Student: The target is the TRUD domain of tRNA pseudouridine synthase D from Yersinia pseudotuberculosis serotype O:1b.

Target sequence: GVPNYFGSQRFGRGGNNLVQARLWANNEIRVKERSKRSFYLSASRSAMFNLISSHRLAQQLSTTVLEGDALQLSGRGSWFVAQADELATLQQRVTAGELNITAPLPGDSELGTHGEALAFEQACLAEQTELLSLIKRERVEGSRRAVLL

Starting minibinder: QSSLEKLRSVLGPKSEEARRLRRRIEKALRKAGVKDPEARFASIKAFMERNPERFNSDSKPEREEALFDLFMSAQEEFGEEAVDGILDVL

Modelled complex:
Amino acid sequence: GVPNYFGSQRFGRGGNNLVQARLWANNEIRVKERSKRSFYLSASRSAMFNLISSHRLAQQLSTTVLEGDALQLSGRGSWFVAQADELATLQQRVTAGELNITAPLPGDSELGTHGEALAFEQACLAEQTELLSLIKRERVEGSRRAVLL
Amino acid sequence: QSSLEKLRSVLGPKSEEARRLRRRIEKALRKAGVKDPEARFASIKAFMERNPERFNSDSKPEREEALFDLFMSAQEEFGEEAVDGILDVL
């Protein structure tokens, strides 16, 4: 499969959409318009998905199931958590194309991963505290997206 | 009224409210240096018409993602200032 990244254009030239989102998150600007709020939240969430997916690819984890991964049946929106005692079987199902490893589009609830996978995702997002806080206070619904197509 | 509903109203049959909203968008586009607002509306409409399954999806997140992609495409075509102005109005 190929990486399922959102295109770099989603963030504006030079990342301006994310710059504005960070200013908003830090209360340095006010964003009153619903369309603009939605736009910046989508840019922020897409950037976090790309960041986590990029780290998985760089660490050769885009096809390797971690304990606690959120695994999605191909063609379905729902997902379940990879248990430590099932990893070998789950890995075979991912290799066969039946299951997809996911990364989050963060929302106001927990990321959905546990254990090793959660620790990985949290480490990837360690410098995104302001954007995560904004997403939470704006009550955006979280979701998961397949890392590979 | 959601941003997608407002956008649809501006691109569809012209009610009094839709005409006022369209005029506000045209003003924002002209302020951003866009000389042909009608061409820009046509581009937006074409994008939506090429992606009906996304914009008509029962999934709100999917509709929101489609709208985001539309505005990103518009940023490439019209410039960031123009899209910022549209978002201020919607």

How does this design sit?

Tutor: The structures and binding effects we discuss are all computed, not measured. The binder docks mainly through helices 5 and 6, with F68, F71, M72 and L87 gathered around target F39. Its E65 and D69 form salt bridges with target R10, while D84 and D88 pair with target K36.

Student: What happens in the first trial, with binder substitutions G12→N, F68→Y and F71→L?

Tutor: The variant is expected to be a weaker binder, though with some doubt. Both phenylalanines originally touch target F39, while G12 lies in a loop without lasting contact. No reliable pose emerges to explain the result, and the start remains the incumbent, our best design so far.

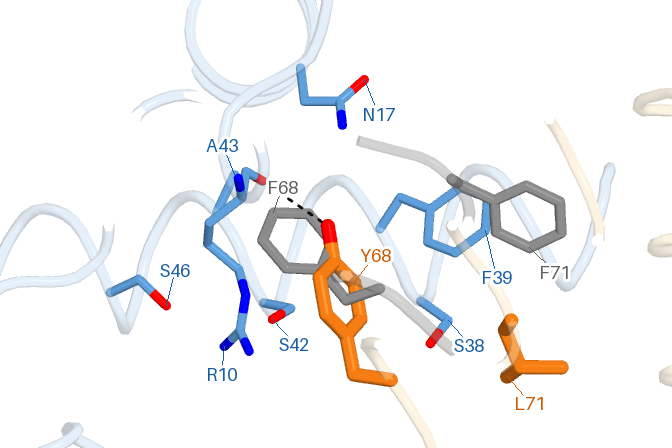
F68→Y and F71→L near target R10 and F39, with old side chains gray, new ones orange and target residues blue. The close-ups each come from a single predicted structure, whose polar contacts are dashed; the discussion ignores those that don't recur across predictions.

Student: And F68→Y with E17→S and E76→G?

Tutor: Together they are predicted to be tolerated, without gain, so the incumbent stays. Binder E17 has no regular partner, whereas glycine removes the E76 side chain that hydrogen-bonds to target Q9. The new contacts are uncertain.

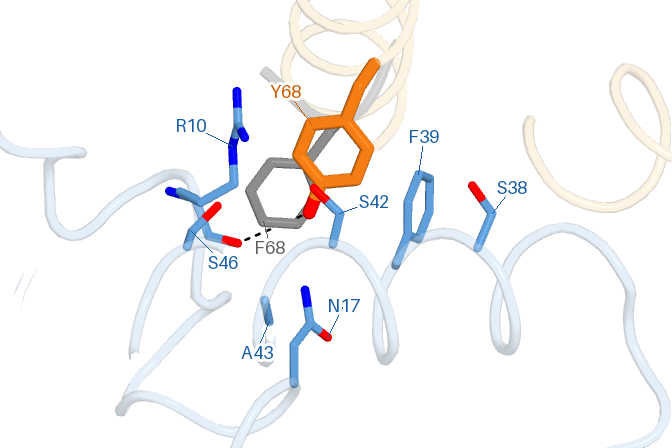
F68→Y beside target F39, S42 and A43.

Student: What about S3→P, E65→Q and F68→Y?

Tutor: The modelled interface improves, and all three carry forward. P3 keeps helix 1 against target S35. Q65 trades the salt bridge with target R10 for packing against F6 and L105 and a hydrogen bond to S46. Y68 also leaves R10 and reaches S46, retaining target F39, S42 and A43. A neutral residue at 65 may suit this partly nonpolar patch, but no substitution earns the credit alone.

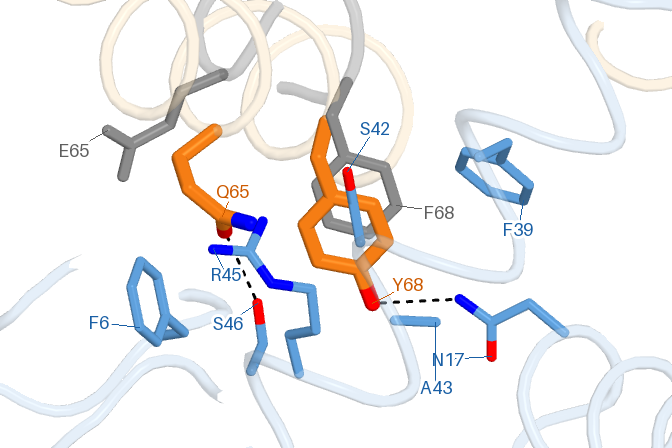
F68→Y and E65→Q among target F6, F39 and S46.

Student: How do Y68→H, Q75→Y and D84→W fare?

Tutor: They are predicted to destabilize the complex greatly. They shrink the ring at 68, enlarge a residue grazing target F39 and remove the charge pairing with target K36. Without a dependable pose, the cause stays open.

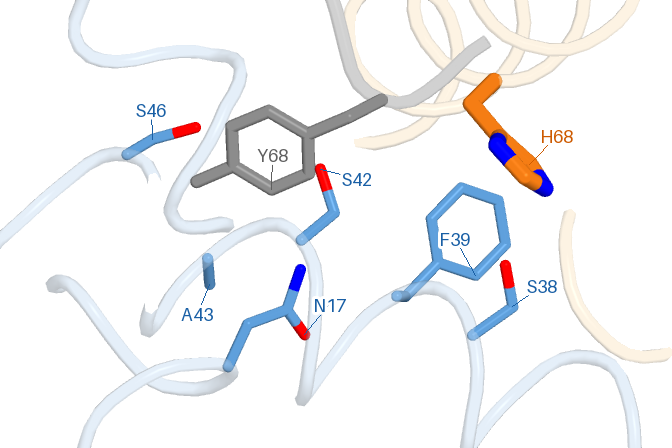
Y68→H near target F39, S42 and S46.

Student: Suppose we take P3→K, M72→V and Q75→M.

Tutor: A much weaker binder is expected. In the incumbent, P3 rests on target S35, while M72 and Q75 only brush target F39. Branched valine suits helices less well than methionine, but the variant's placement is too uncertain to assign blame.

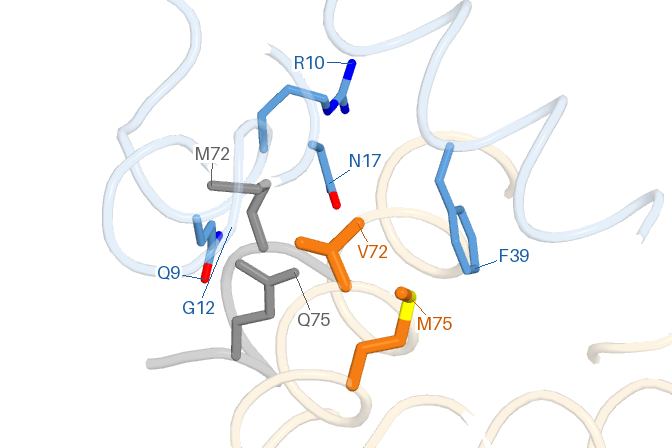
M72→V and Q75→M near target Q9, N17 and F39.

Student: What of R54→H, P61→K and Y68→L?

Tutor: The modelled interface deteriorates, and the binder sits differently. H54 escapes the like charge of target R145, but position 61 moves from target E141 to R13. L68 meets target N17 and F39, losing S42, A43 and S46, which suggests the aromatic ring helps seat helix 5.

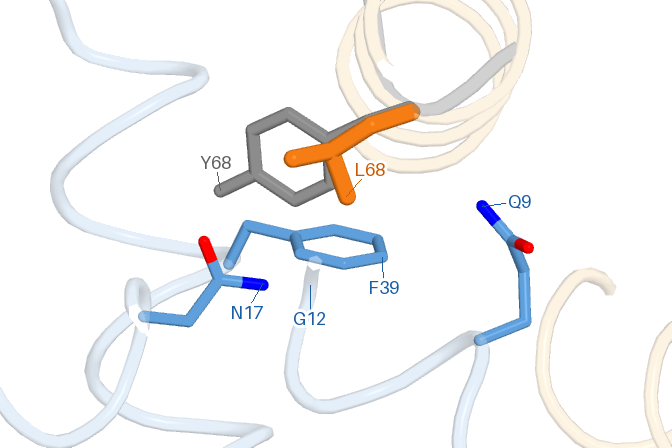
Y68→L near target N17 and F39, with the old binder overlaid on the new pose.

Student: And D84→W alone?

Tutor: It is predicted to be tolerated, leaving the incumbent in place. Tryptophan gives up the salt bridge to target K36 and lies against K36, F39 and Y40, so packing may offset the lost charge pair. That points suspicion toward Y68→H or Q75→Y in the earlier combination.

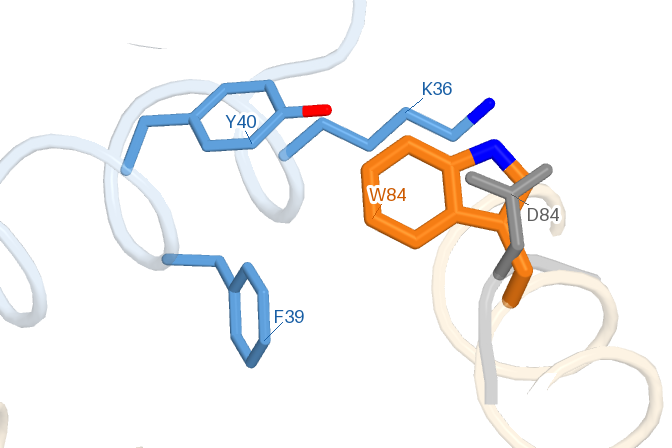
D84→W beside target K36, F39 and Y40.

Student: What does K14→S do?

Tutor: It is predicted to be severely damaging. This loop lysine has no persistent target contact and the variant cannot be placed reliably, so contacts offer no explanation.

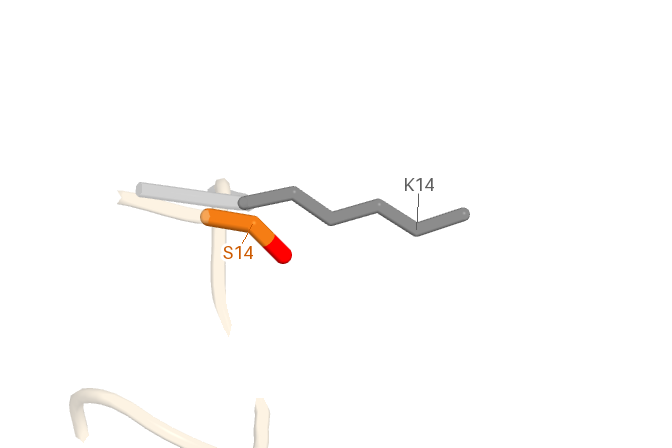
K14→S, with the old binder overlaid on the new pose and no target residue nearby.

Student: How about K60→N, Q65→V and E80→Q?

Tutor: This design is expected to be a far weaker binder. K60 and E80 make little or no target contact, whereas Q65 reaches target F6, L105 and S46. Valine is shorter and its side chain cannot hydrogen-bond, a plausible cause, though the pose is unresolved and three residues change together.

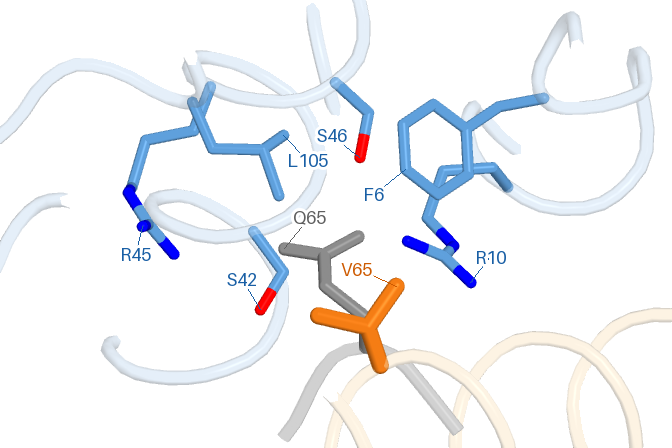
Q65→V near target F6, S46 and L105.

Student: And P3→N?

Tutor: Strong destabilization of the complex is predicted. Proline sits against target S35, and its rigid ring may help shape the start of helix 1. Where asparagine would lie is unclear.

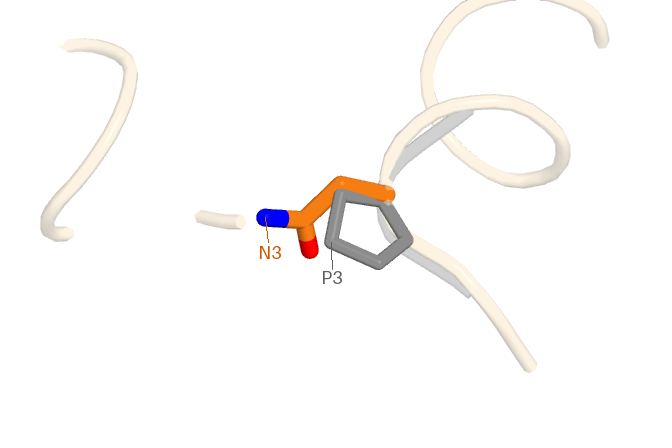
P3→N, with the old binder overlaid on the new pose and no target residue nearby.

Student: What comes of I86→F?

Tutor: It is predicted to stabilize the complex greatly, and joins the incumbent. Neither residue at this helix 6 position steadily touches the target. Nearby, binder L90 gains packing against target S35, while L87 loses a backbone hydrogen bond to it. The larger ring may adjust the binder's own packing, but contacts hardly explain so large a gain.

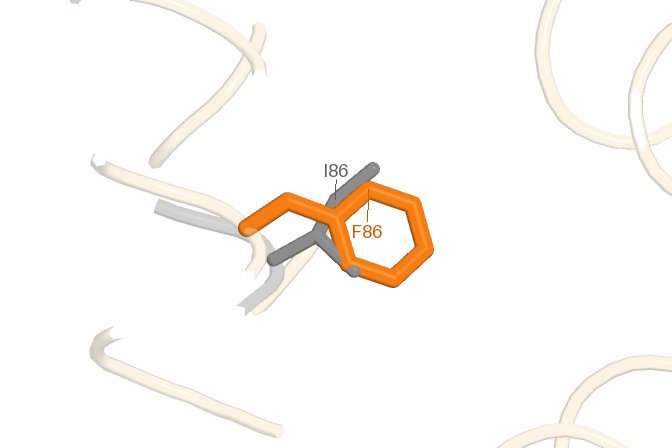
I86→F, with no target residue close enough to show.

Student: What about P3→W?

Tutor: The prediction is for a much weaker binder. P3 now touches both R34 and S35 of the target, and tryptophan yields no trustworthy pose. Since asparagine also fares poorly, proline's compact, constrained shape may be what counts.

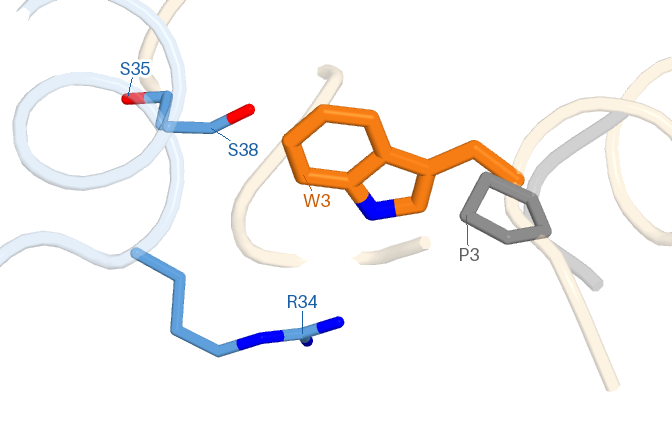
P3→W near target R34 and S35, with the old binder overlaid on the new pose.

Student: How does Q65→M fare?

Tutor: This substitution is predicted to be advantageous, and is kept. Methionine loses the hydrogen bond to target S46 but retains F6 and L105 and adds S42. A flexible, nonpolar chain seems to fit this patch better than an amide. Binder D88 also gains packing against target K36.

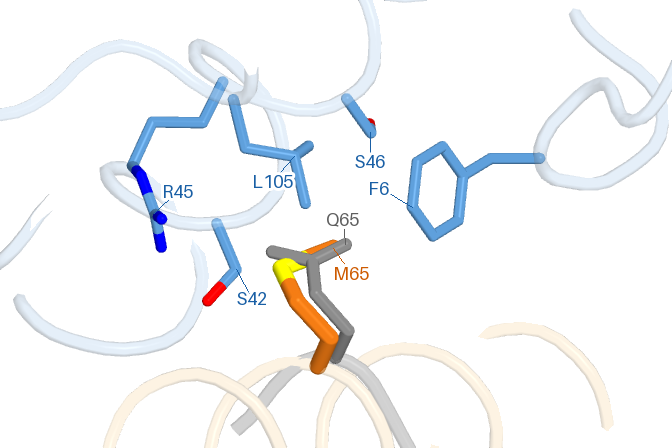
Q65→M among target F6, S42 and L105.

Student: And G12→N by itself?

Tutor: The modelled interface deteriorates sharply. Neither residue holds a target contact, yet binder D84 loses its salt bridge to target K36 and P3 leaves target R34, while Y68 and D69 return to target R10. Glycine may permit a loop shape that positions the helices. This substitution may also have burdened the first trial.

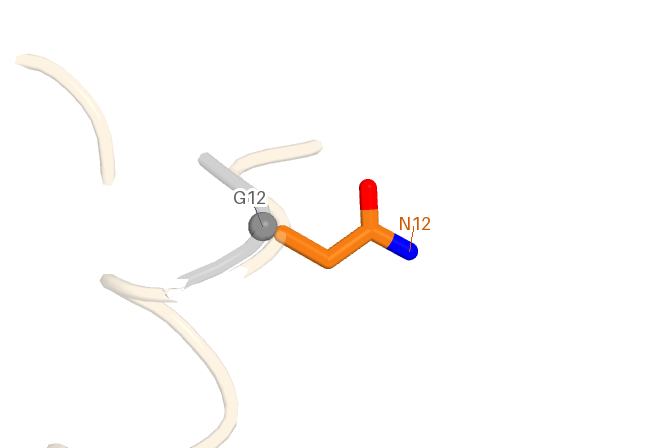
G12→N, with no target residue close enough to show.

Student: What happens with S2→Q, E64→V and D69→Y?

Tutor: The set is predicted to be highly damaging. Binder S2 and D69 only skim the target, but E64 forms a salt bridge with target R45 that valine cannot make. That loss is a candidate cause, though it is not isolated and the new pose is uncertain.

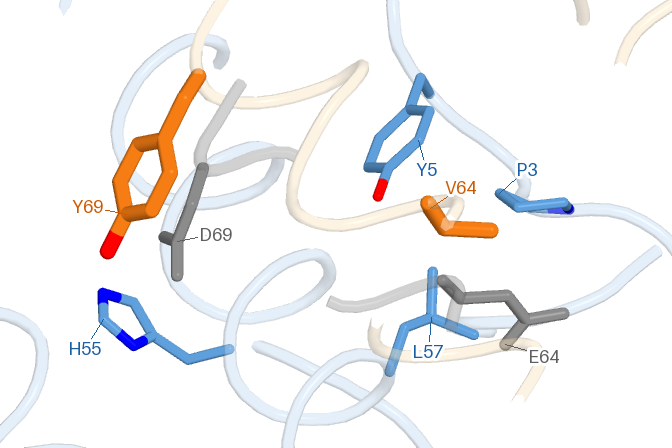
E64→V and D69→Y near target Y5, H55 and L57, with the old binder overlaid on the new pose.

Student: And M72→N?

Tutor: It is predicted to destabilize the complex substantially. Methionine packs against target F39, whereas the shorter, polar asparagine only grazes G7, N17 and F39. Binder Q75 gains contact with that ring, apparently without compensating, and Q1 and L90 lose their holds on target R34 and S35.

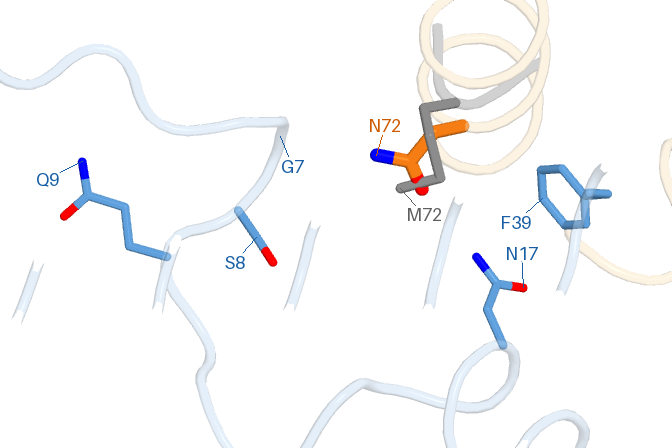
M72→N near target G7, N17 and F39.

Student: What does M65→Y give?

Tutor: A far weaker binder is expected. Tyrosine keeps target F6 but exchanges S42 and L105 for R145. Binder P61 also loses target E141, and M72 loses target F39, suggesting that the rigid ring displaces helix 5.

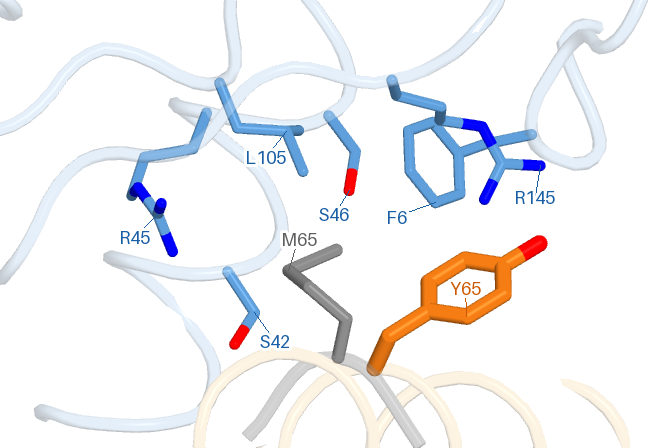
M65→Y among target F6, L105 and R145.

Student: Which design is best overall?

Tutor: The one carrying S3→P, E65→M by way of glutamine, F68→Y and I86→F. It is expected to be a much stronger binder than the start, and its interface is modelled with confidence.

Final sequence: QSPLEKLRSVLGPKSEEARRLRRRIEKALRKAGVKDPEARFASIKAFMERNPERFNSDSKPEREMALYDLFMSAQEEFGEEAVDGFLDVL

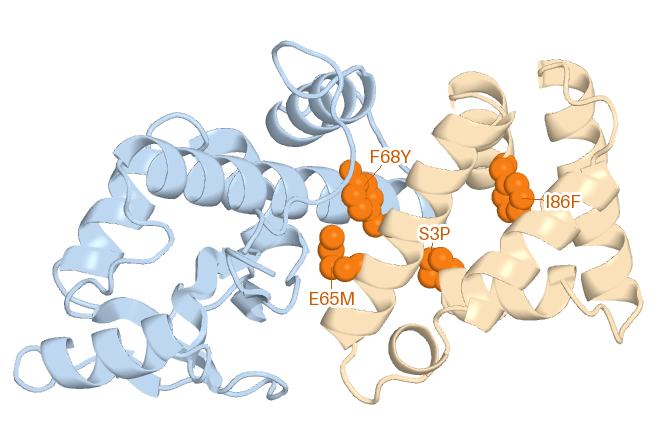
The final complex, with the target pale blue, the binder pale orange and side chains differing from the start as orange spheres.

Student: So what does this target want from a binder?

Tutor: The predictions favor nonpolar cover for target F39, supplied by binder Y68, F71, M72 and L87. They favor an aromatic ring at 68, where tyrosine also hydrogen-bonds to target S46, and a flexible hydrophobic chain at 65 against target F6 and L105. Around this centre, binder E64 pairs with target R45, and D84 and D88 with target K36, although tryptophan is tolerated at 84. Proline is preferred at 3, beside target R34 and S35, and phenylalanine at 86 appears to help indirectly.

They disfavor a bulky ring at 65, a short polar residue at 72, and asparagine or tryptophan at 3. They also favor keeping binder G12 and K14, even though neither steadily touches the target.